# Nanobody substitutions against a Marinomonas plasmid stabilization protein

The target was a plasmid stabilization system protein from Marinomonas: MGSTAYGAECSDKKSMEVADEYSQALMNGEVFKRAKVLKRHHPSKRKEVASYIKAGDLYYTIYTLVSNDCVAHMIKRTKGRY

The starting nanobody, numbered sequentially along its chain, was: QVQLQESGGGLVQAGGSLRLSCAASGSLSSIESMGWYRQAPGKQRELVAAIFSNGNTLYANSVKGRFTISRDNAANTVYLQMNSLKPEDTAVYYCNVFSLDYDDVAIVYWGQGTQVTVSS

This is the structural model for those sequences.
């Protein structure tokens, strides 16, 4: 059955907030650029979000999936760059 | 080839406590995150708590102040101390571990799940 109750989707604003919170914890860093919703999935309502984190002297992009319940899940990060 | 061994689930009365454990073994490169997700019937799997290699933690709002995640780095084992349990905490709890390959793509491992049932 594919019909688990699909609640209200997580708004783009909230999705970016939770992705940034997750990514800052993961990298022990700070956001340096506004997050971006890259992709929206159906019917699950999950969103792929890029977060932009400075950790130490390096800059990273962290990709997460955010569920319709506003919970972020790690996909990939870039290599750090100066 | 990472194996996750979960333990500690069971039946408990509301207000009680349980401690979940998850030991990771096998061909482990550097582990970046260990944590716990849960899935109740008819719901999507949700994050409960994560601990990252830098020691930072992240908790779902619904469990803050009641659950504590901790890690034994020597044993590659993560623990979830669950206090003040409520019926809404009833779910299958899954251990989750990820490491990064050399392209920094997450290599994600899931345990088989352990049932936690909280009765009133």
């Amino acid at each position: 059955m594919g019909s688990t109750a699909y609640g209200a989707e997580c708004s783009d604003k909230k999705s970016m907030e939770v992705a940034d919170e997750y990514s800052q914890a993961l990298m022990n860093g700070e956001v340096f650029k506004r997050a971006k919703v890259l992709k929206r999935h159906h019917p699950s309502k999950r969103k792929e979000v890029a977060s932009y984190i400075k950790a130490g002297d390096l800059y990273y992009t962290i990709y997460t999936l955010v569920s319709n319940d506003c919970v972020a899940h790690m996909i990939k990060r870039t290599k750090g760059r100066y | 080839q990472v194996q996750l061994q979960e333990s500690g689930g069971g039946l408990v009365q509301a207000g009680g406590s349980l401690r979940l454990s998850c030991a990771a073994s096998g061909s482990l490169s550097s582990i970046e995150s260990m944590g716990w997700y849960r899935q109740a019937p008819g719901k999507q799997r949700e994050l409960v708590a994560a601990i990252f290699s830098n020691g930072n933690t992240l908790y779902a709002n619904s469990v803050k102040g009641r659950f504590t995640i901790s890690r034994d780095n020597a044993a590659n084992t993560v623990y979830l101390q669950m206090n003040s349990l409520k019926p809404e905490d009833t779910a299958v709890y899954y251990c989750n571990v990820f490491s990064l390959d050399y392209d920094d793509v997450a290599i994600v491992y899931w345990g088989q799940g352990t049932q936690v049932t909280v009765s009133s």

Every structure and binding effect described here was predicted by computation, not measured.

## The target's helix and strand

The first trial, Phe52→Asn/Asn96→Asp in the nanobody, scored far below the starting design. Phe52 in CDR2 had rested against the target's helical Tyr22, Ala25 and Leu26, while Asn96 in CDR3 had no lasting partner. The variant could not be placed reliably on the target. A small amide probably covered that greasy patch poorly, though the new charge at 96 may also have mattered.

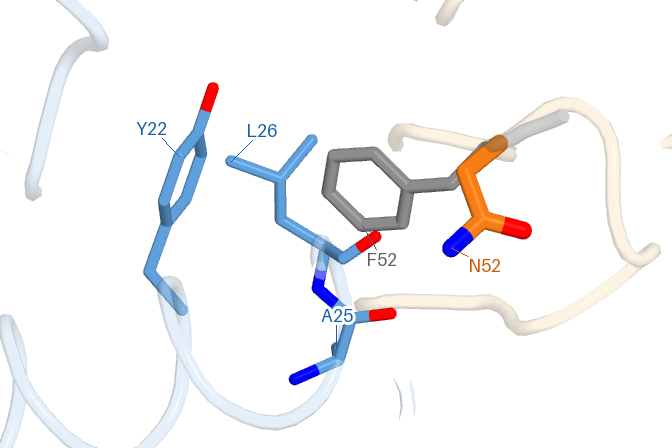
Phe52→Asn, overlaid on the earlier pose near target Tyr22, Ala25 and Leu26, with the old side chain gray, the new one orange and target residues blue. Here and below, any dashes link polar atoms that lie close in one sampled model; the discussion ignores those that don't recur across predictions.

With Glu32→Tyr/Val105→Leu, computed binding went down sharply. Glu32 in CDR1 had made no consistent contact, and Val105 in CDR3 had leaned on Lys76 of the target's strand. No dependable binding mode emerged, and the old contacts did not explain so large a loss.

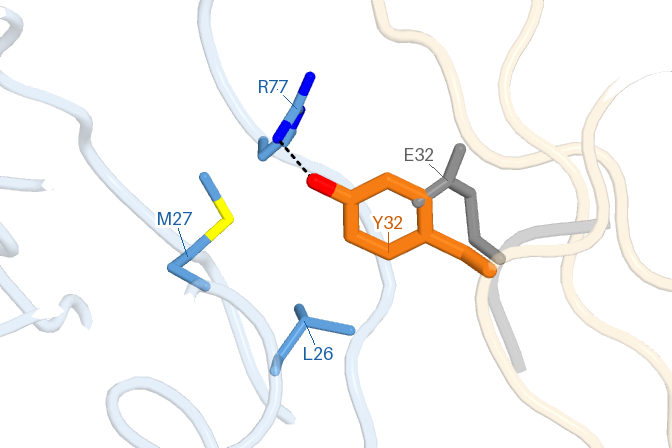
Glu32→Tyr near target Leu26, Met27 and Arg77.

Leu58→Val/Tyr102→His was predicted to impair binding severely and left the pose uncertain. Leu58 in CDR2 had touched the target's Glu21 and Tyr22, which a shorter valine might struggle to reach. Tyr102 in CDR3 had hydrogen-bonded to target Lys79 through its backbone, something histidine could in principle also do.

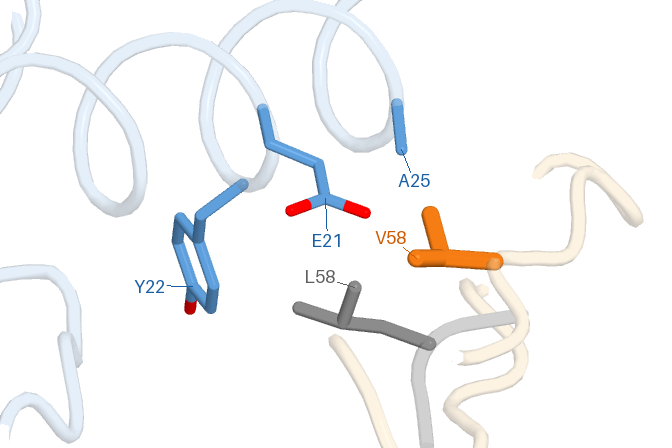
Leu58→Val beside target Glu21, Tyr22 and Ala25.

The single substitution Ala106→Leu scored below the starting design. This CDR3 alanine had sat against target Ile75, their backbones hydrogen-bonded. With leucine, the complex was no longer well defined. Backbone pairing holds chains close, so the larger side chain may have lacked room.

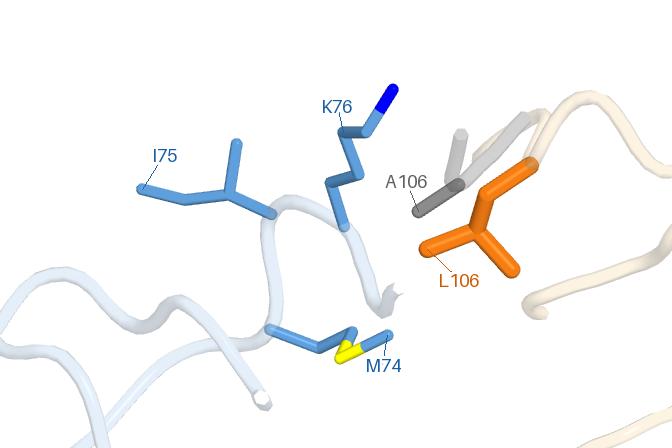
Ala106→Leu, overlaid on the earlier pose near target Met74, Ile75 and Lys76.

Computed binding went far down for Phe98→Asn/Leu100→Tyr, both in CDR3. Phe98 had bridged the target's helix and strand by touching Leu26 and Met74, and Leu100 had lain along target Arg77. The variant had no trustworthy placement. Loss of the hydrophobic bridge was a plausible cause, as was crowding by the tyrosine.

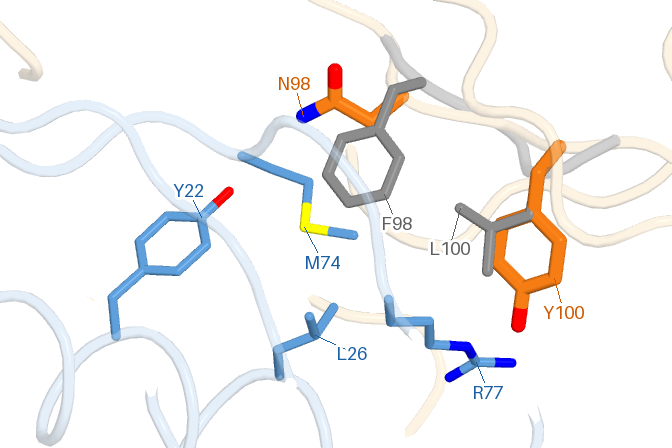
Phe98→Asn/Leu100→Tyr, overlaid on the earlier pose with target Tyr22, Leu26, Met74 and Arg77.

Glu32→Tyr/Val108→Asp scored far below the starting design, with an unresolved pose. Neither residue had steadily touched the target, so the contacts offered no explanation. Tyr32 had now appeared in two poor variants, but never alone.

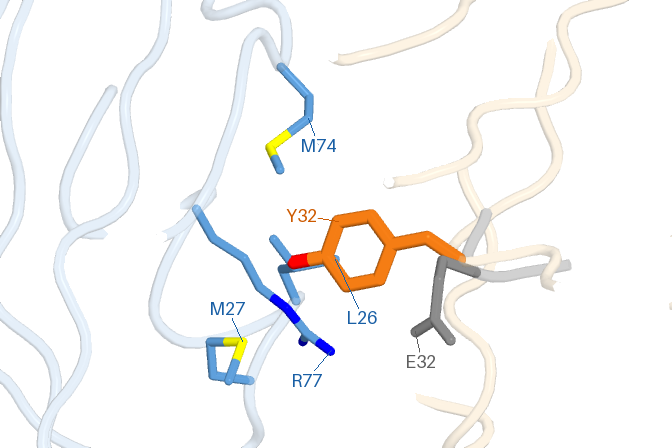
Glu32→Tyr, overlaid on the earlier pose near target Leu26, Met27, Met74 and Arg77.

Leu58→Arg/Asp101→Tyr was predicted to impair binding greatly. Arginine might have paired with target Glu21, but no reliable arrangement was found to support that. As with valine, losing leucine's fit against Glu21 and Tyr22 could have hurt. Asp101 in CDR3 had no regular contact to lose.

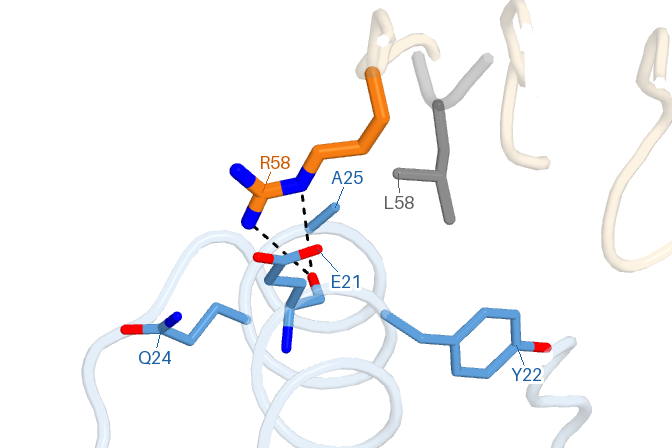
Leu58→Arg beside target Glu21, Tyr22, Gln24 and Ala25.

For Leu100→Arg/Asp101→Ile, computed binding went down and the pose became doubtful. The pair put a positive side chain where leucine had met target Arg77, and removed a neighboring negative charge. Both changes might have suited this basic stretch of the target less well.

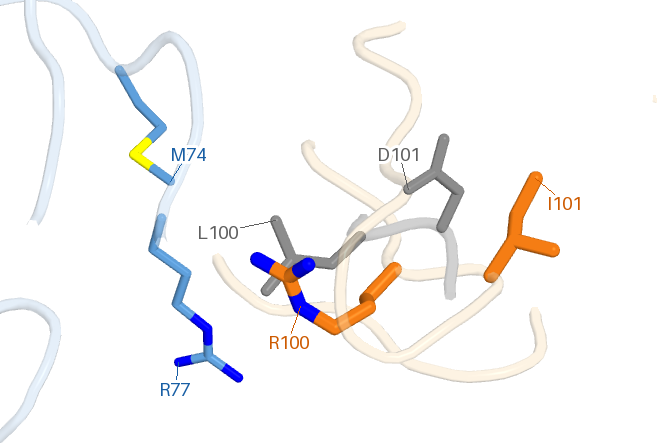
Leu100→Arg/Asp101→Ile, overlaid on the earlier pose near target Met74 and Arg77.

Asn56→Val/Ala106→Val scored far below the starting design and gave no settled complex. Asn56 in CDR2 had touched target Ala25 and hydrogen-bonded to its backbone and to Asn28. Valine's side chain cannot make those bonds, but the earlier leucine result also made added bulk at 106 a reasonable suspect.

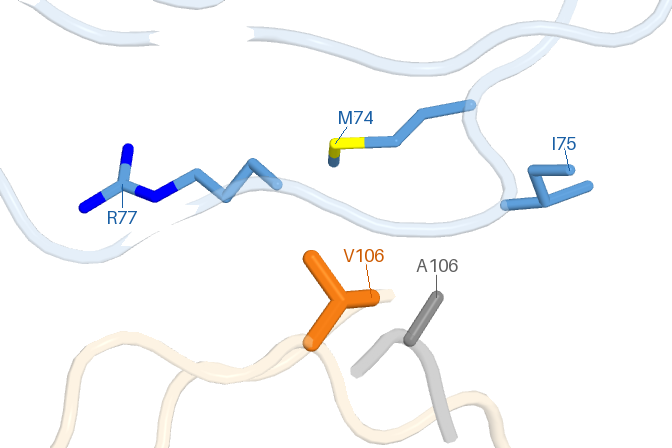
Ala106→Val near target Met74, Ile75 and Arg77.

Phe52→Ile/Leu100→Gln was predicted to impair binding heavily, and its placement was unreliable. Isoleucine kept position 52 hydrophobic but lacked the flat ring that had covered target Tyr22, Ala25 and Leu26. Glutamine made the neighbor of target Arg77 polar. Either could have been responsible.

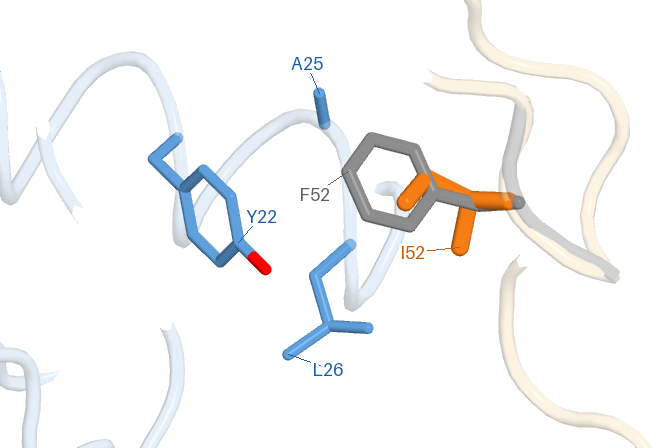
Phe52→Ile, overlaid on the earlier pose beside target Tyr22, Ala25 and Leu26.

## CDR3 along the strand and CDR2 at the helix end

Val105→Trp scored above the starting design. Valine had reached only target Lys76, whereas tryptophan lay against both Ile75 and Lys76. Its broad ring probably covered more of the strand's nonpolar surface, including the lysine's hydrocarbon stem. This variant became the best design so far, and Trp105 was carried forward.

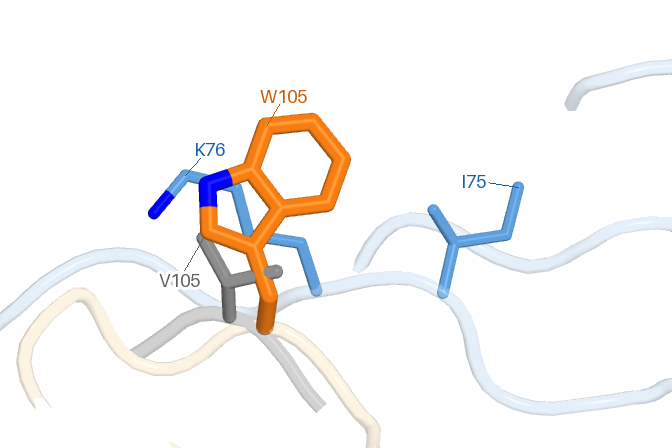
Val105→Trp against target Ile75 and Lys76.

Phe52→Tyr/Tyr102→Gly sent computed binding far down from that new level, with no credible pose. Tyrosine kept the ring at 52 but added a hydroxyl that the target's helical patch may not have accommodated. Glycine could also have loosened the CDR3 backbone where it had bonded to target Lys79.

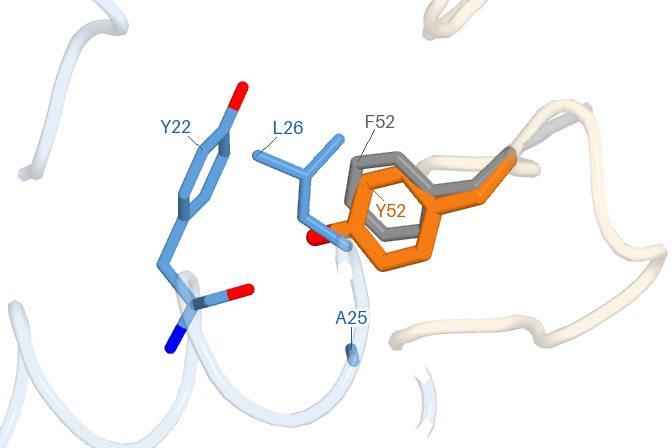
Phe52→Tyr, overlaid on the earlier pose beside target Tyr22, Ala25 and Leu26.

Asn54→Arg/Asp104→Glu was predicted to improve binding. In CDR2, Asn54 had hydrogen-bonded to the backbone of target Ala25 and Leu26. The longer arginine bonded instead to the Met27 backbone and lay against Met27 and Asn28, although this put its charge near target Arg77. In CDR3, Glu104 kept the aspartate's backbone pairing with Arg77, along with its close contacts and salt bridges to Arg77 and Lys79. The nanobody's Glu32 also gained a salt bridge to Arg77. The credit could not be divided, and both substitutions entered the best design so far.

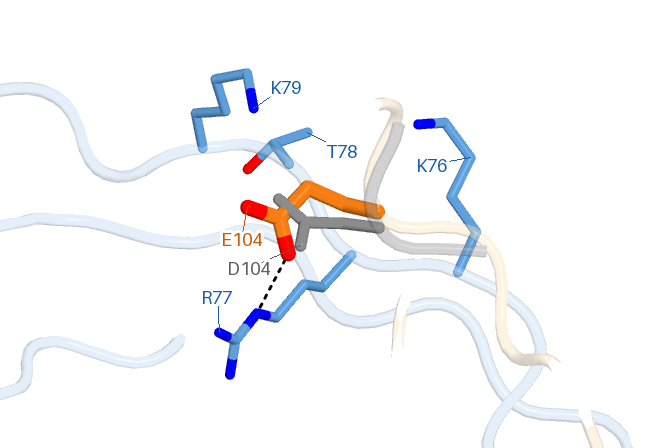
Asp104→Glu with target Lys76, Arg77, Thr78 and Lys79.

Asn56→His/Leu100→Phe scored below that design. Histidine still touched target Ala25 and Asn28 and bonded to Asn28, but lost the bond to the Ala25 backbone. Phenylalanine met target Met74 and Arg77, as leucine had in the parent. Elsewhere, Phe98 regained contact with target Leu26, but the nanobody lost the Glu32 salt bridge to Arg77, the Asp103 backbone bond to Lys76 and the nonpolar contact of Ala106 with Ile75. Those losses suggested that CDR3 sat less snugly on the strand.

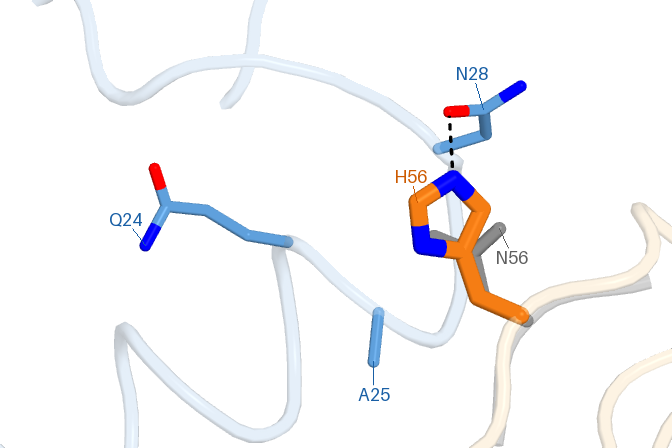
Asn56→His near target Gln24, Ala25 and Asn28.

With Glu32→Phe/Phe52→Tyr, computed binding went down steeply and the pose could not be established. Phenylalanine could not supply the salt bridge from position 32 to target Arg77, and the hydroxyl at 52 again may have fitted poorly against the helix.

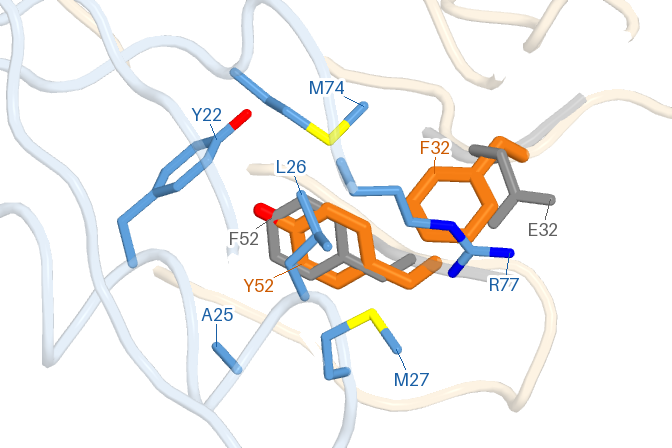
Glu32→Phe/Phe52→Tyr with target Tyr22, Ala25, Leu26, Met27, Met74 and Arg77.

Arg54→Met/Phe98→Leu was predicted to impair binding strongly. Methionine retained contact with target Asn28 but lost both the hydrogen bond and the close contact with Met27, and removing the like charge near Arg77 did not rescue the pair. Leu98 still touched target Met74, though probably with less surface than the ring had offered.

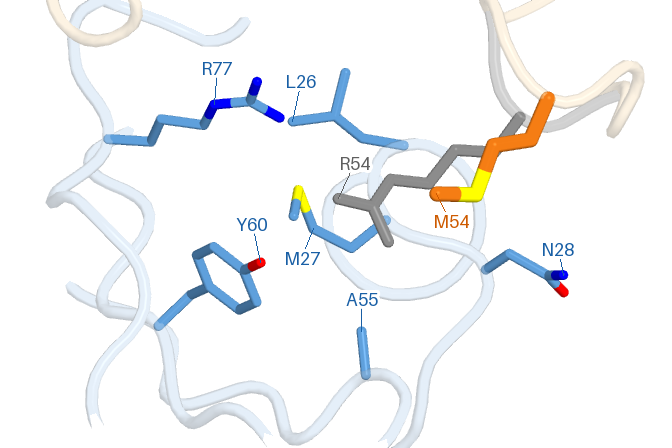
Arg54→Met near target Leu26, Met27, Asn28, Ala55, Tyr60 and Arg77.

Phe52→Leu/Asp103→Ser scored far below the best design so far and lacked a convincing placement. Asp103 in CDR3 had bonded to target Lys76 through its backbone, which serine could in principle preserve. Leucine may have matched the target's Tyr22, Ala25 and Leu26 less well than phenylalanine, although position 52 had never been changed alone.

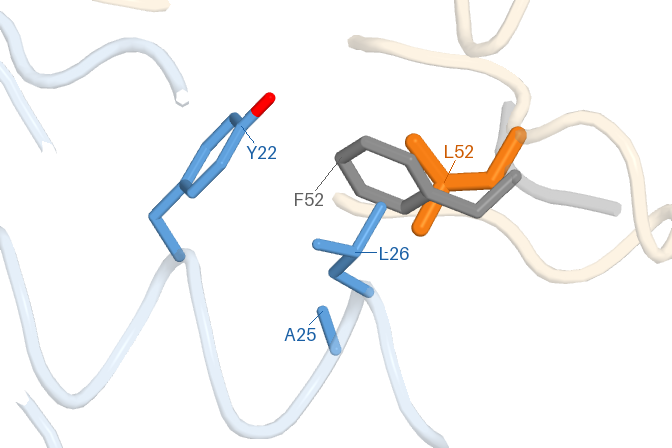
Phe52→Leu beside target Tyr22, Ala25 and Leu26.

Asp103→His left computed binding essentially unchanged. The backbone bond to target Lys76 survived, and the nanobody's Arg54 picked up a hydrogen bond to target Tyr60. The side chain at 103 seemed to matter little in this setting, and aspartate was retained.

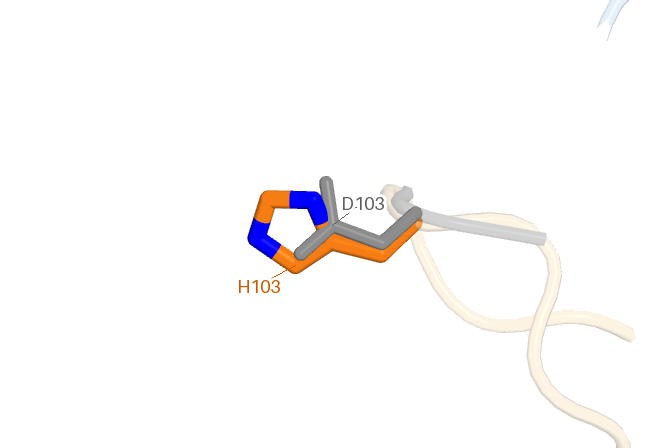
Asp103→His, with no target residue close enough to be drawn.

Asn56→Ile/Glu104→Tyr scored above the best design so far. Isoleucine gave up the hydrogen bonds to target Ala25 and Asn28 but stayed against both residues. Tyrosine lost the salt bridges to target Arg77 and Lys79, kept the backbone pairing with Arg77, and spread across Arg77, Thr78 and Lys79. Elsewhere, Phe98 touched target Leu26 again and Asp103 formed a salt bridge with Lys76, while the Glu32 bridge to Arg77 and the Tyr102 backbone bond to Lys79 disappeared. Better surface coverage may have outweighed the lost polar contacts, though neither substitution was tested alone. Both were kept.

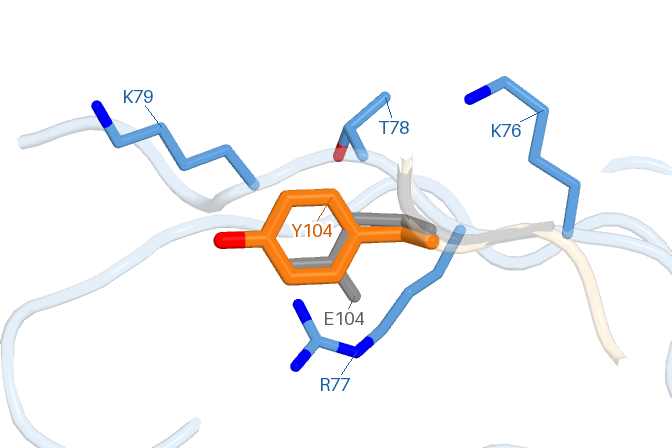
Glu104→Tyr with target Lys76, Arg77, Thr78 and Lys79.

## The whole interface

That last variant was the best overall. It carried Asn54→Arg/Asn56→Ile/Asp104→Tyr/Val105→Trp and scored far above the start, with a confidently predicted interface.

Its sequence was: QVQLQESGGGLVQAGGSLRLSCAASGSLSSIESMGWYRQAPGKQRELVAAIFSRGITLYANSVKGRFTISRDNAANTVYLQMNSLKPEDTAVYYCNVFSLDYDYWAIVYWGQGTQVTVSS

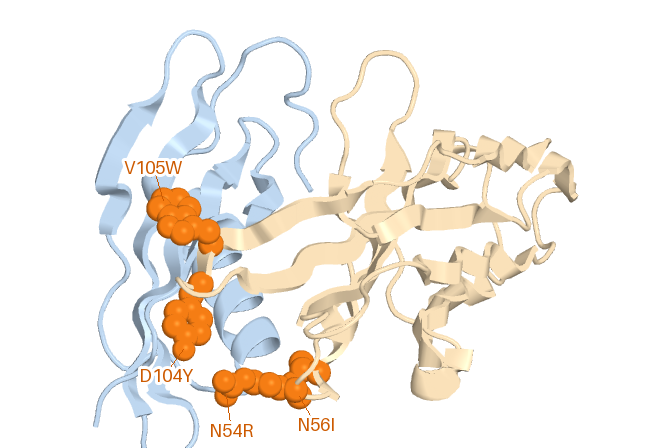
The final complex, with the target pale blue, the nanobody pale orange and side chains that differ from the start as orange spheres.

On the target's helix, the predictions favored a hydrophobic surface: nanobody Phe52 over Tyr22, Ala25 and Leu26, Leu58 against Glu21, Tyr22 and Ala25, and Phe98 spanning from Leu26 to the strand's Met74. Every variant that replaced one of these scored far lower, although each carried a second substitution. At the helix end, they favored a long hydrogen-bond donor at 54, with arginine reaching the target's Met27 backbone. Position 56 could do without side-chain hydrogen bonds, with isoleucine resting on target Ala25 and Asn28.

Along the strand, the predictions favored backbone pairing of nanobody positions 104 and 106 with target Arg77 and Ile75, flanked by broad side chains. Trp105 over Ile75 and Lys76 was the only gain traced to a single substitution. Tyr104 showed that the basic Arg77 and Lys79 did not require an acidic partner there. Leu100 was best left beside Arg77, while 103 tolerated histidine as well as aspartate. The framework completed the interface, with Tyr37 and Trp110 at target His73 and Gln44 at Asn68 and Asp69, though these positions were never varied.

The clearest thing to avoid was added bulk at Ala106. With the caution that paired substitutions require, the predictions also argued against replacing Phe52, Leu58, Phe98 or Leu100, even conservatively, and against an aromatic residue at 32.